Q: The target is a bacterial Bro-N domain-containing protein.

Target sequence: MPTKPETFFVGKDVALALGDSKPENAISTHVDIEDKTTTLIQGTGSNYKSKVVIINESGLYSLILSSKLPQAKAFKRWVTSEVLPQIRQTGG

Starting binder: DEELEREERRLERRLRRLKRMKDEVFEEFMRNLERLERVRREGGEDAEEKMREILSKMSEQFRRYVRYVIMMAETMKQLRRVRAEMAERRARQ

A model of the two together, with the target as the first chain:
């Protein structure tokens, strides 16, 4: 199964919270296919459905670790090289 | 409608507050990362114990950072819903 949804987040909202000016690019580039999916949502009173990308918790961490804001790169290097010797990223 | 406008402003204030908290905890995390590097470089008999304590704080700070990001995303979703409801009510008048 390509995804296992437990808790979902609107990927655009997460990327914007992290300060990314190009949310769709961030999700496309940094979130693995198994951690995201496209779904249709209906707004309150809307007759129109919109396509949105939702991400699971693993996708959330992928965006956080790849964030272009502040020194997340230093954190990612510390986690992957000094704290988690066997795994580059958590699997969920 | 005035209730919805008040809720919109409340959510906007919450979002600004969450952003400040997120940024503050990230700065604390980065300061601890610098401390961790310094302790590792200097060494000493108690270096491992100090590094463990710093890593424990960093882990807690990272969990808080993640929580703030999640809360911001939820607040943005709520704002979108409030604004959609306001637009719908204006269209029905």
């Amino acid at each position: 199964m390509p995804t296992k949804p437990e808790t979902f987040f609107v990927g655009k909202d997460v990327a914007l919270a992290l300060g990314d000016s190009k949310p769709e690019n961030a999700i496309s580039t940094h979130v693995d296919i198994e951690d995201k999916t496209t779904t249709l949502i209906q707004g309150t009173g809307s007759n129109y459905k919109s396509k949105v990308v939702i991400i699971n918790e693993s996708g959330l961490y992928s965006l956080i670790l790849s964030s272009k804001l502040p020194q997340a790169k230093a954190f990612k290097r510390w986690v992957t090289s000094e704290v988690l010797p066997q795994i580059r990223q958590t699997g969920g | 409608d005035e209730e919805l406008e008040r809720e919109e402003r409340r959510l906007e204030r919450r979002l600004r507050r969450l952003k400040r908290m997120k940024d503050e905890v990230f700065e604390e995390f980065m300061r601890n990362l610098e401390r961790l590097e310094r302790v590792r470089r200097e060494g000493g008999e108690d270096a491992e114990e100090k590094m463990r304590e710093i890593l424990s704080k960093m882990s807690e700070q990272f969990r808080r950072y993640v929580r703030y990001v999640i809360m911001m995303a939820e607040t943005m979703k709520q704002l979108r819903r409030v604004r959609a409801e306001m637009a719908e009510r204006r269209a029905r008048q």

A: Every structure and every effect on binding described here is a computational prediction, not a measurement.

Q: The binder's R80, on helix 2, forms a salt bridge with target D13. What does R80->N do?

A: Predicted binding is reduced. N80 only grazes D13, probably because a short, neutral amide cannot replace arginine's reach and charge. The starting design remains the running best.

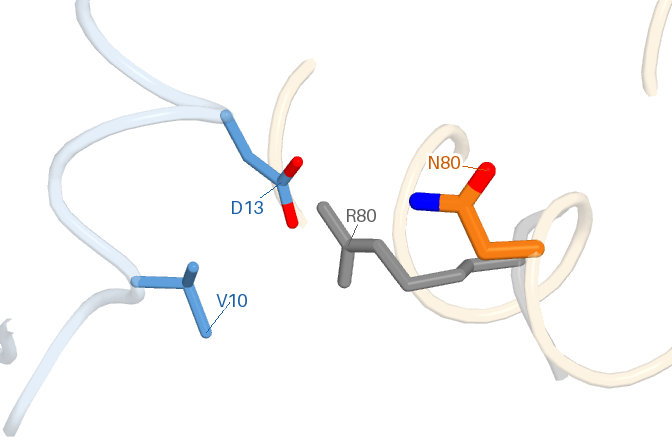
R80->N beside target V10 and D13, with the old side chain gray, the new one orange and target residues blue. Dashes in these pictures mark polar contacts in a single prediction; the description keeps to bonds found in a majority of the models.

Q: What about L36->I, M51->Q, Y65->I and E85->Q? Y65 rests on target L18 and I64, L36 and E85 skim target W78 and T44 respectively, and M51 has no stable contact.

A: This variant is a predicted loss. I65 hardly reaches I64, the other new residues make no lasting contact, and binder V69 loses L18. Thinner hydrophobic packing may be responsible.

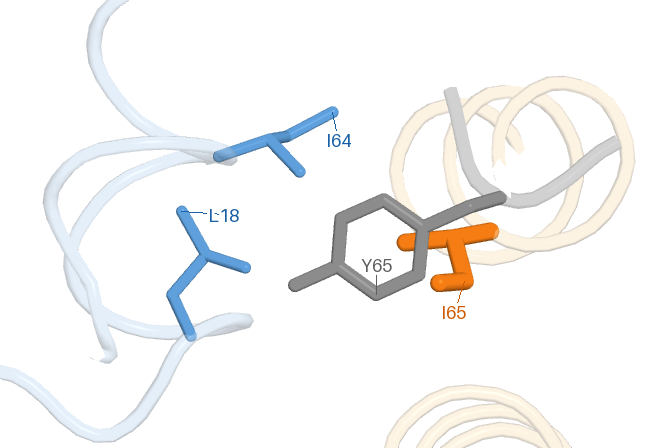
Y65->I with target L18 and I64.

Q: And K22->R, R40->K, M76->I and R81->F? On the target, K22 brushes A17, R40 pairs with E82, and M76 covers D13, L16 and A17. R81 has no steady partner.

A: The predicted gain is large, and all four mutations enter the running best. R22 hydrogen-bonds to the A17 backbone and F81 lies against target G43 and T44, while K40 and I76 preserve the earlier contacts. The added contacts plausibly help, though no single mutation can be credited.

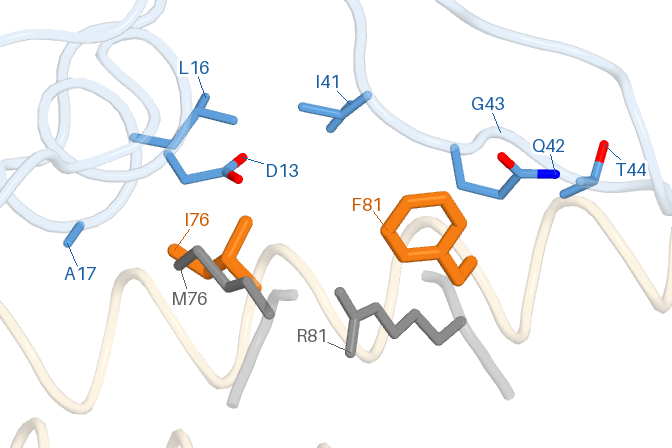
M76->I and R81->F with target D13, L16, A17, G43 and T44.

Q: How do F26->V, L36->Y, Y65->M and V69->Y fare? F26 touches target Q71, A74 and F75, L36 meets E82, Y65 now sits on Q71 and F75, and V69 meets L18.

A: Predicted binding is greatly reduced. Y36 retains E82 and Y69 adds target A17 and I64, but V26 keeps only Q71 and M65 disengages. Taking both aromatic rings off F75 may outweigh the extra packing.

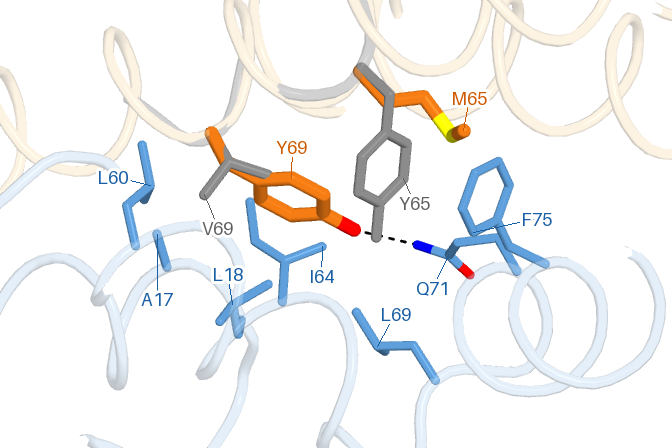
V69->Y and Y65->M with target A17, L18, I64, Q71 and F75.

Q: Consider R22->Q, F29->Y, L36->Q and Y65->S. R22 bonds to the target's A17 backbone, F29 lies on F75 and W78, L36 on E82, and Y65 on Q71 and F75.

A: That is computed to be highly unfavorable. The binder cannot be placed reliably, so its new contacts are unknown. Making three packing residues more polar is a possible cause.

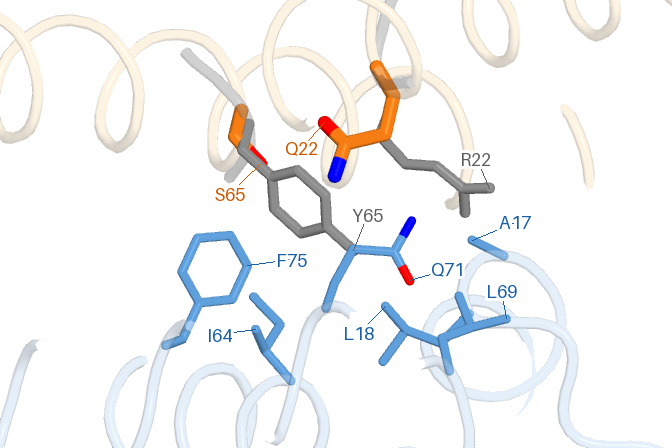
Y65->S and R22->Q, overlaid on the earlier pose, with target A17, Q71 and F75.

Q: What of R22->L, A73->D, R80->Y and F81->L? On the target, R22 bonds to A17, A73 sits against D13 and V14, R80 pairs with D13 beside K12, and F81 covers G43 and T44.

A: A large predicted loss follows, with no trustworthy bound arrangement. Target D13 would lose its positive partner and gain an acidic neighbor, which suggests charge repulsion.

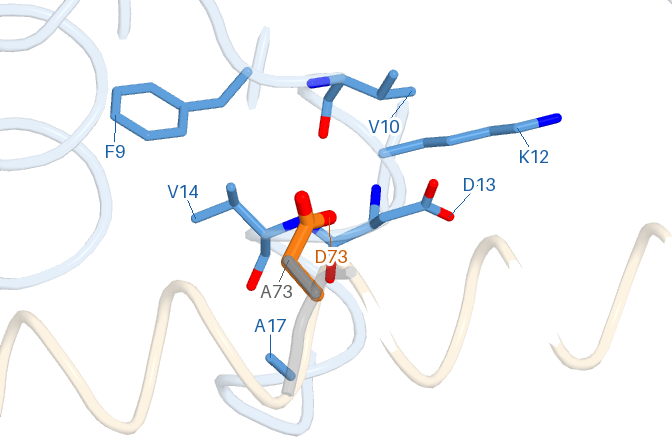
A73->D, overlaid on the earlier pose, with target D13 and V14.

Q: What does F26->R do alone, replacing the ring on target Q71, A74 and F75?

A: It is expected to reduce affinity sharply. R26 contacts target L69 instead, and binder L36 and K40 both lose target E82. A long, charged side chain may suit this largely nonpolar patch poorly and displace helix 1.

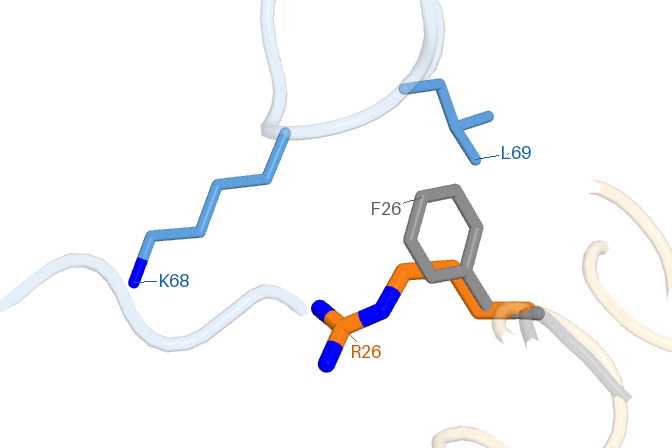
F26->R with target K68 and L69, the old binder overlaid on the new pose.

Q: How about F29->Y, L36->M, E37->L and V66->I? F29 contacts target F75 and W78, L36 meets E82, E37 grazes R77, and V66 nestles against Y61 and I64.

A: Predicted binding falls steeply, and no dependable complex emerges. Extra bulk at binder positions 29 and 66 might crowd the interface, but there are no contacts to confirm it.

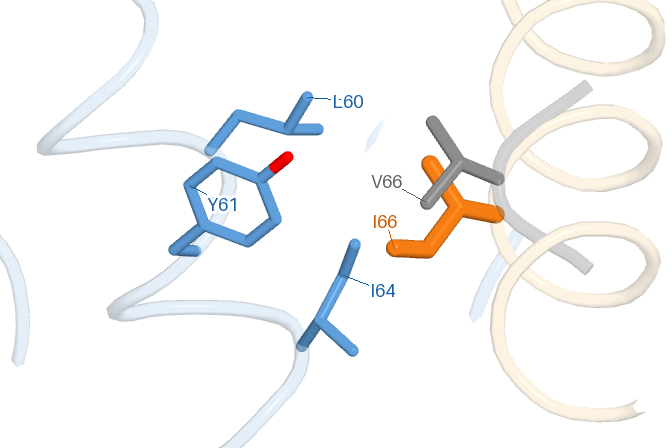
V66->I with target L60, Y61 and I64.

Q: Y65->F removes just the hydroxyl from the ring lying on target Q71 and F75. Does that matter?

A: It is computed to be unfavorable. F65 touches the same two residues, so the contacts do not explain the loss, although it implies that the hydroxyl contributes something.

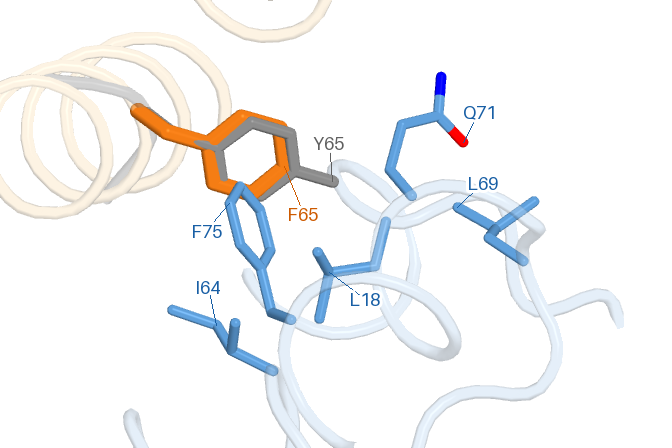
Y65->F with target I64, Q71 and F75.

Q: Binder F62 sits among target Y61, F75 and W78. What happens with F62->R?

A: The result is a large predicted loss. R62 keeps only W78, and binder L36 and L55 come off target E82. This aromatic cluster probably accommodates a neutral ring much better than a charge that must shed its water.

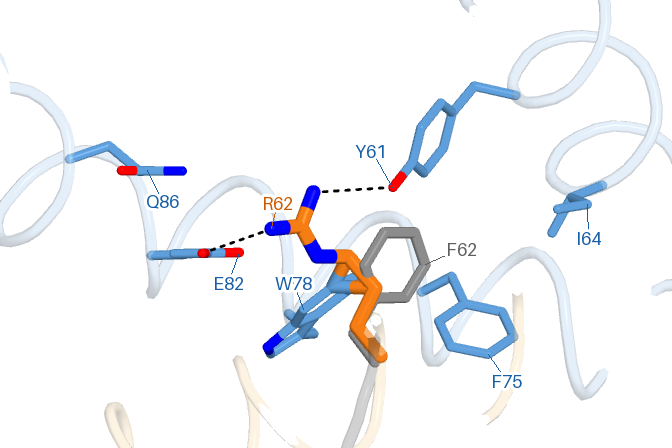
F62->R with target Y61, F75, W78 and E82.

Q: And L36->W, where leucine leans on target E82?

A: Predicted binding is reduced. W36 still touches E82, but binder K40 loses its salt bridge there, perhaps because the bulky indole gets in the way.

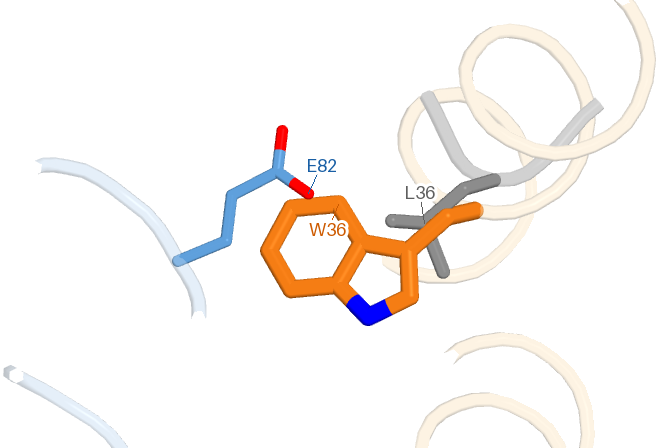
L36->W with target E82.

Q: Take F29->M, L36->I, L55->I and R80->V. F29 lies on target F75 and W78, both leucines touch E82, and R80 contacts K12 and pairs with D13.

A: They are expected to reduce affinity greatly. M29 keeps only F75, I55 just skims W78, and I36 and V80 have no stable partners. Binder K40 also loses E82, so salt bridges vanish from both helices, a likely contributor.

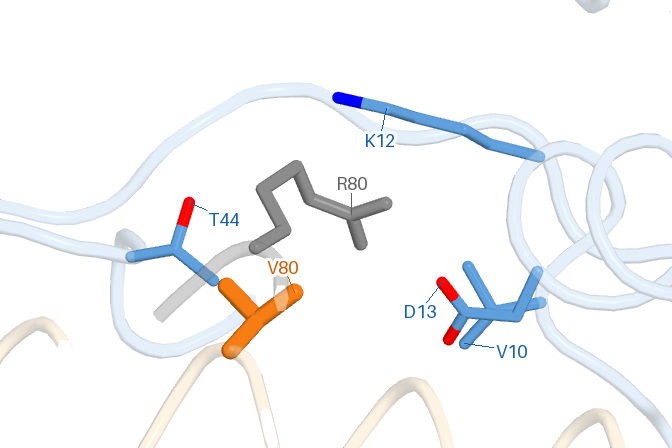
R80->V with target K12 and D13.

Q: What comes of F26->W, F62->Y, F81->Q and E88->H? On the target, F26 touches Q71, A74 and F75, F62 meets Y61, F75 and W78, F81 covers G43 and T44, and E88 brushes T44.

A: This is computed to be strongly unfavorable. Y62 adds target I64, but W26 shifts to target K68 and F75, while Q81 and H88 make no steady contact. Binder Y65 leaves Q71 and F75, possibly pushed aside by the larger rings.

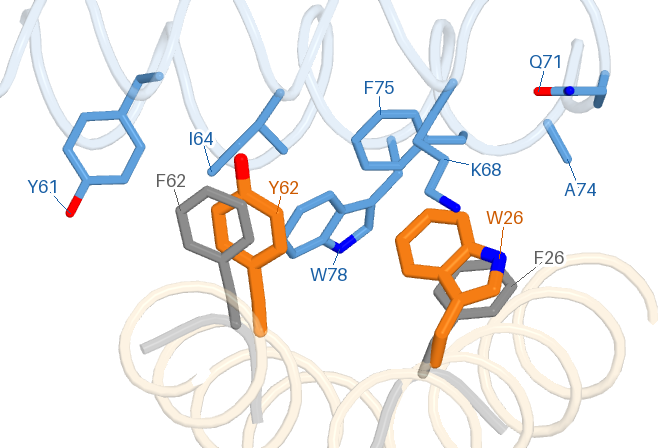
F62->Y and F26->W with target Y61, I64, K68, F75 and W78.

Q: And S59->A, Y65->L, F81->Y and E88->Y? S59 grazes target W78, Y65 rests on Q71 and F75, F81 on G43 and T44, and E88 lightly on T44.

A: Predicted binding is much reduced. L65 contacts target I64 instead, Y81 scarcely reaches T44, and A59 and Y88 lack stable contacts. Binder F26 also loses target A74 and F75, so poorer coverage of F75 may matter.

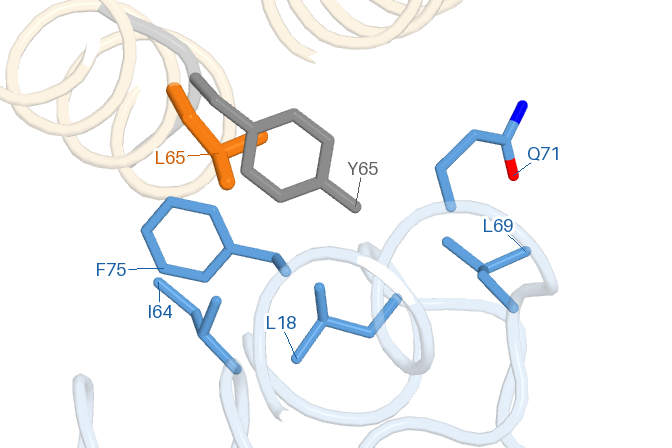
Y65->L with target I64, Q71 and F75.

Q: What about Y65->Q, I70->L, M72->V and A73->R? Y65 meets target Q71 and F75, I70 meets F9 and L60, M72 touches A17, and A73 faces D13 and V14.

A: The predicted loss is large, and the binder's placement is uncertain. Arginine may not fit where alanine sits so close to the target, though the other mutations could also contribute.

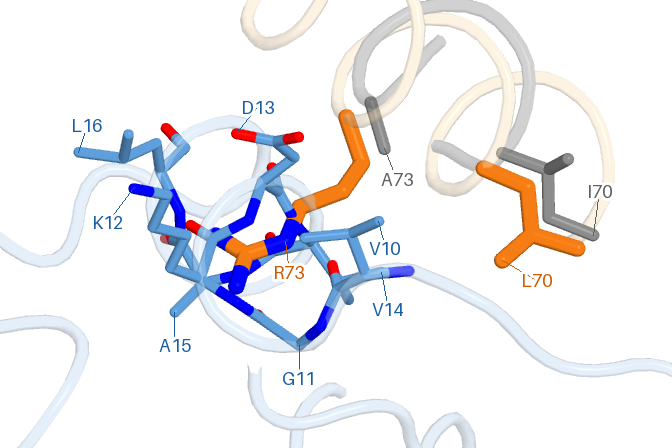
A73->R and I70->L, overlaid on the earlier pose, with target V10, D13 and V14.

Q: F26->G removes the side chain touching target Q71, A74 and F75. What is the effect?

A: Predicted binding is improved, and G26 joins the running best. It only grazes Q71, but binder F29 now reaches A74, and binder M30 settles on target P70 and Q71. Removing the ring may let these neighbors fit more closely, room that arginine would not offer.

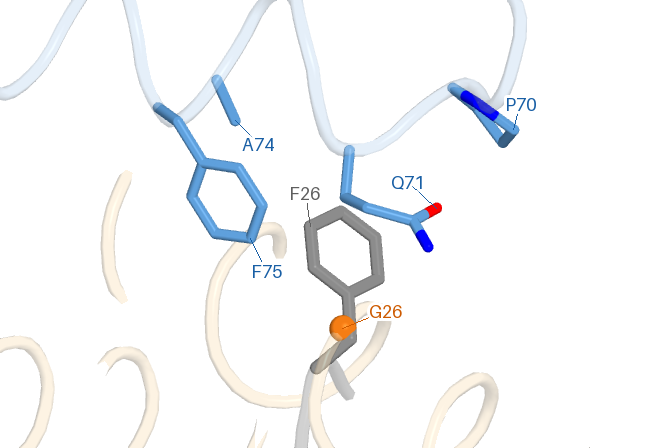
F26->G with target P70, Q71, A74 and F75.

Q: From there, how do M30->F, E37->Q, F62->I and A73->E fare? M30 covers target P70 and Q71, E37 now pairs with R77, F62 meets Y61, F75 and W78, and A73 faces D13 and V14.

A: They bring a large predicted loss. F30 moves to target A74, Q37 loses the salt bridge, and I62 loses Y61. E73 gains target F9 and a hydrogen bond to the target's V10 backbone, but puts a negative charge beside D13. Repulsion and lost contacts probably outweigh those additions.

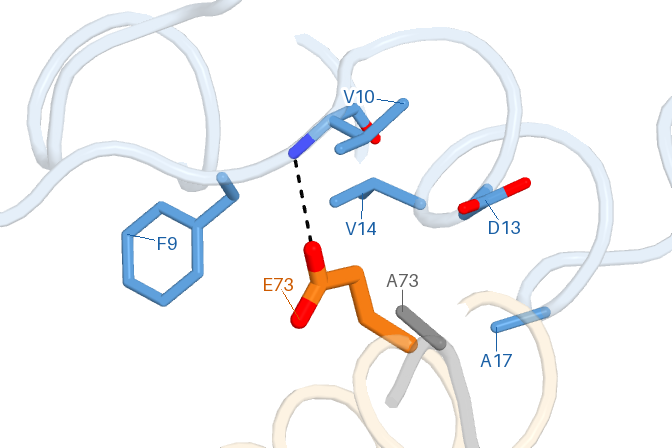
A73->E with target F9, V10, D13 and V14.

Q: Which design is best overall?

A: The one carrying K22->R, F26->G, R40->K, M76->I and R81->F. Its predicted binding is greatly improved over the start, and its interface is modelled with confidence.

Final binder: DEELEREERRLERRLRRLKRMRDEVGEEFMRNLERLERVKREGGEDAEEKMREILSKMSEQFRRYVRYVIMMAETIKQLRFVRAEMAERRARQ

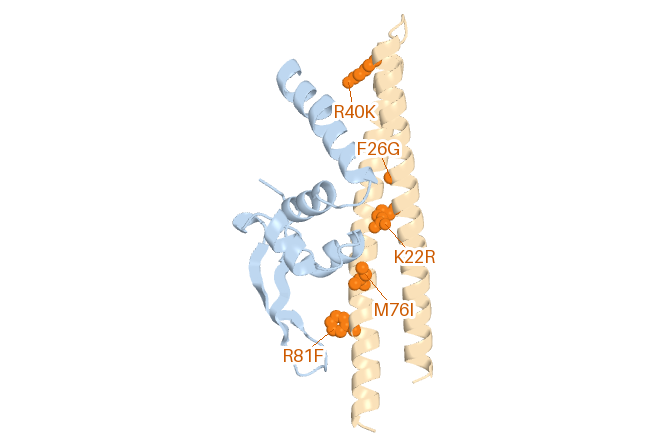
The final complex, with the target pale blue, the binder pale orange and side chains that differ from the start as orange spheres.

Q: What does this target want from a binder?

A: The predictions favor an aromatic center, with binder F29, F62 and Y65 gathered around target Y61, F75 and W78. Single mutations support phenylalanine over arginine at 62 and tyrosine over phenylalanine at 65, where the final design has a hydrogen bond to target Q71. Binder V66, V69, I70, M72, A73 and I76 extend a nonpolar strip along helix 2. At binder position 26, glycine is favored over phenylalanine, apparently making room for F29 and M30.

Around this center, the favored design pairs binder R80 with target D13, K40 with target E82 and E37 with target R77, while R22 bonds to the target's A17 backbone. Binder F81 is not among the final contacts, so its own value is uncertain.

The predictions argue against arginine at binder positions 26 and 62, tryptophan at 36 and asparagine at 80. Large or charged residues at 73 also look unfavorable, though that evidence comes only from combined mutations.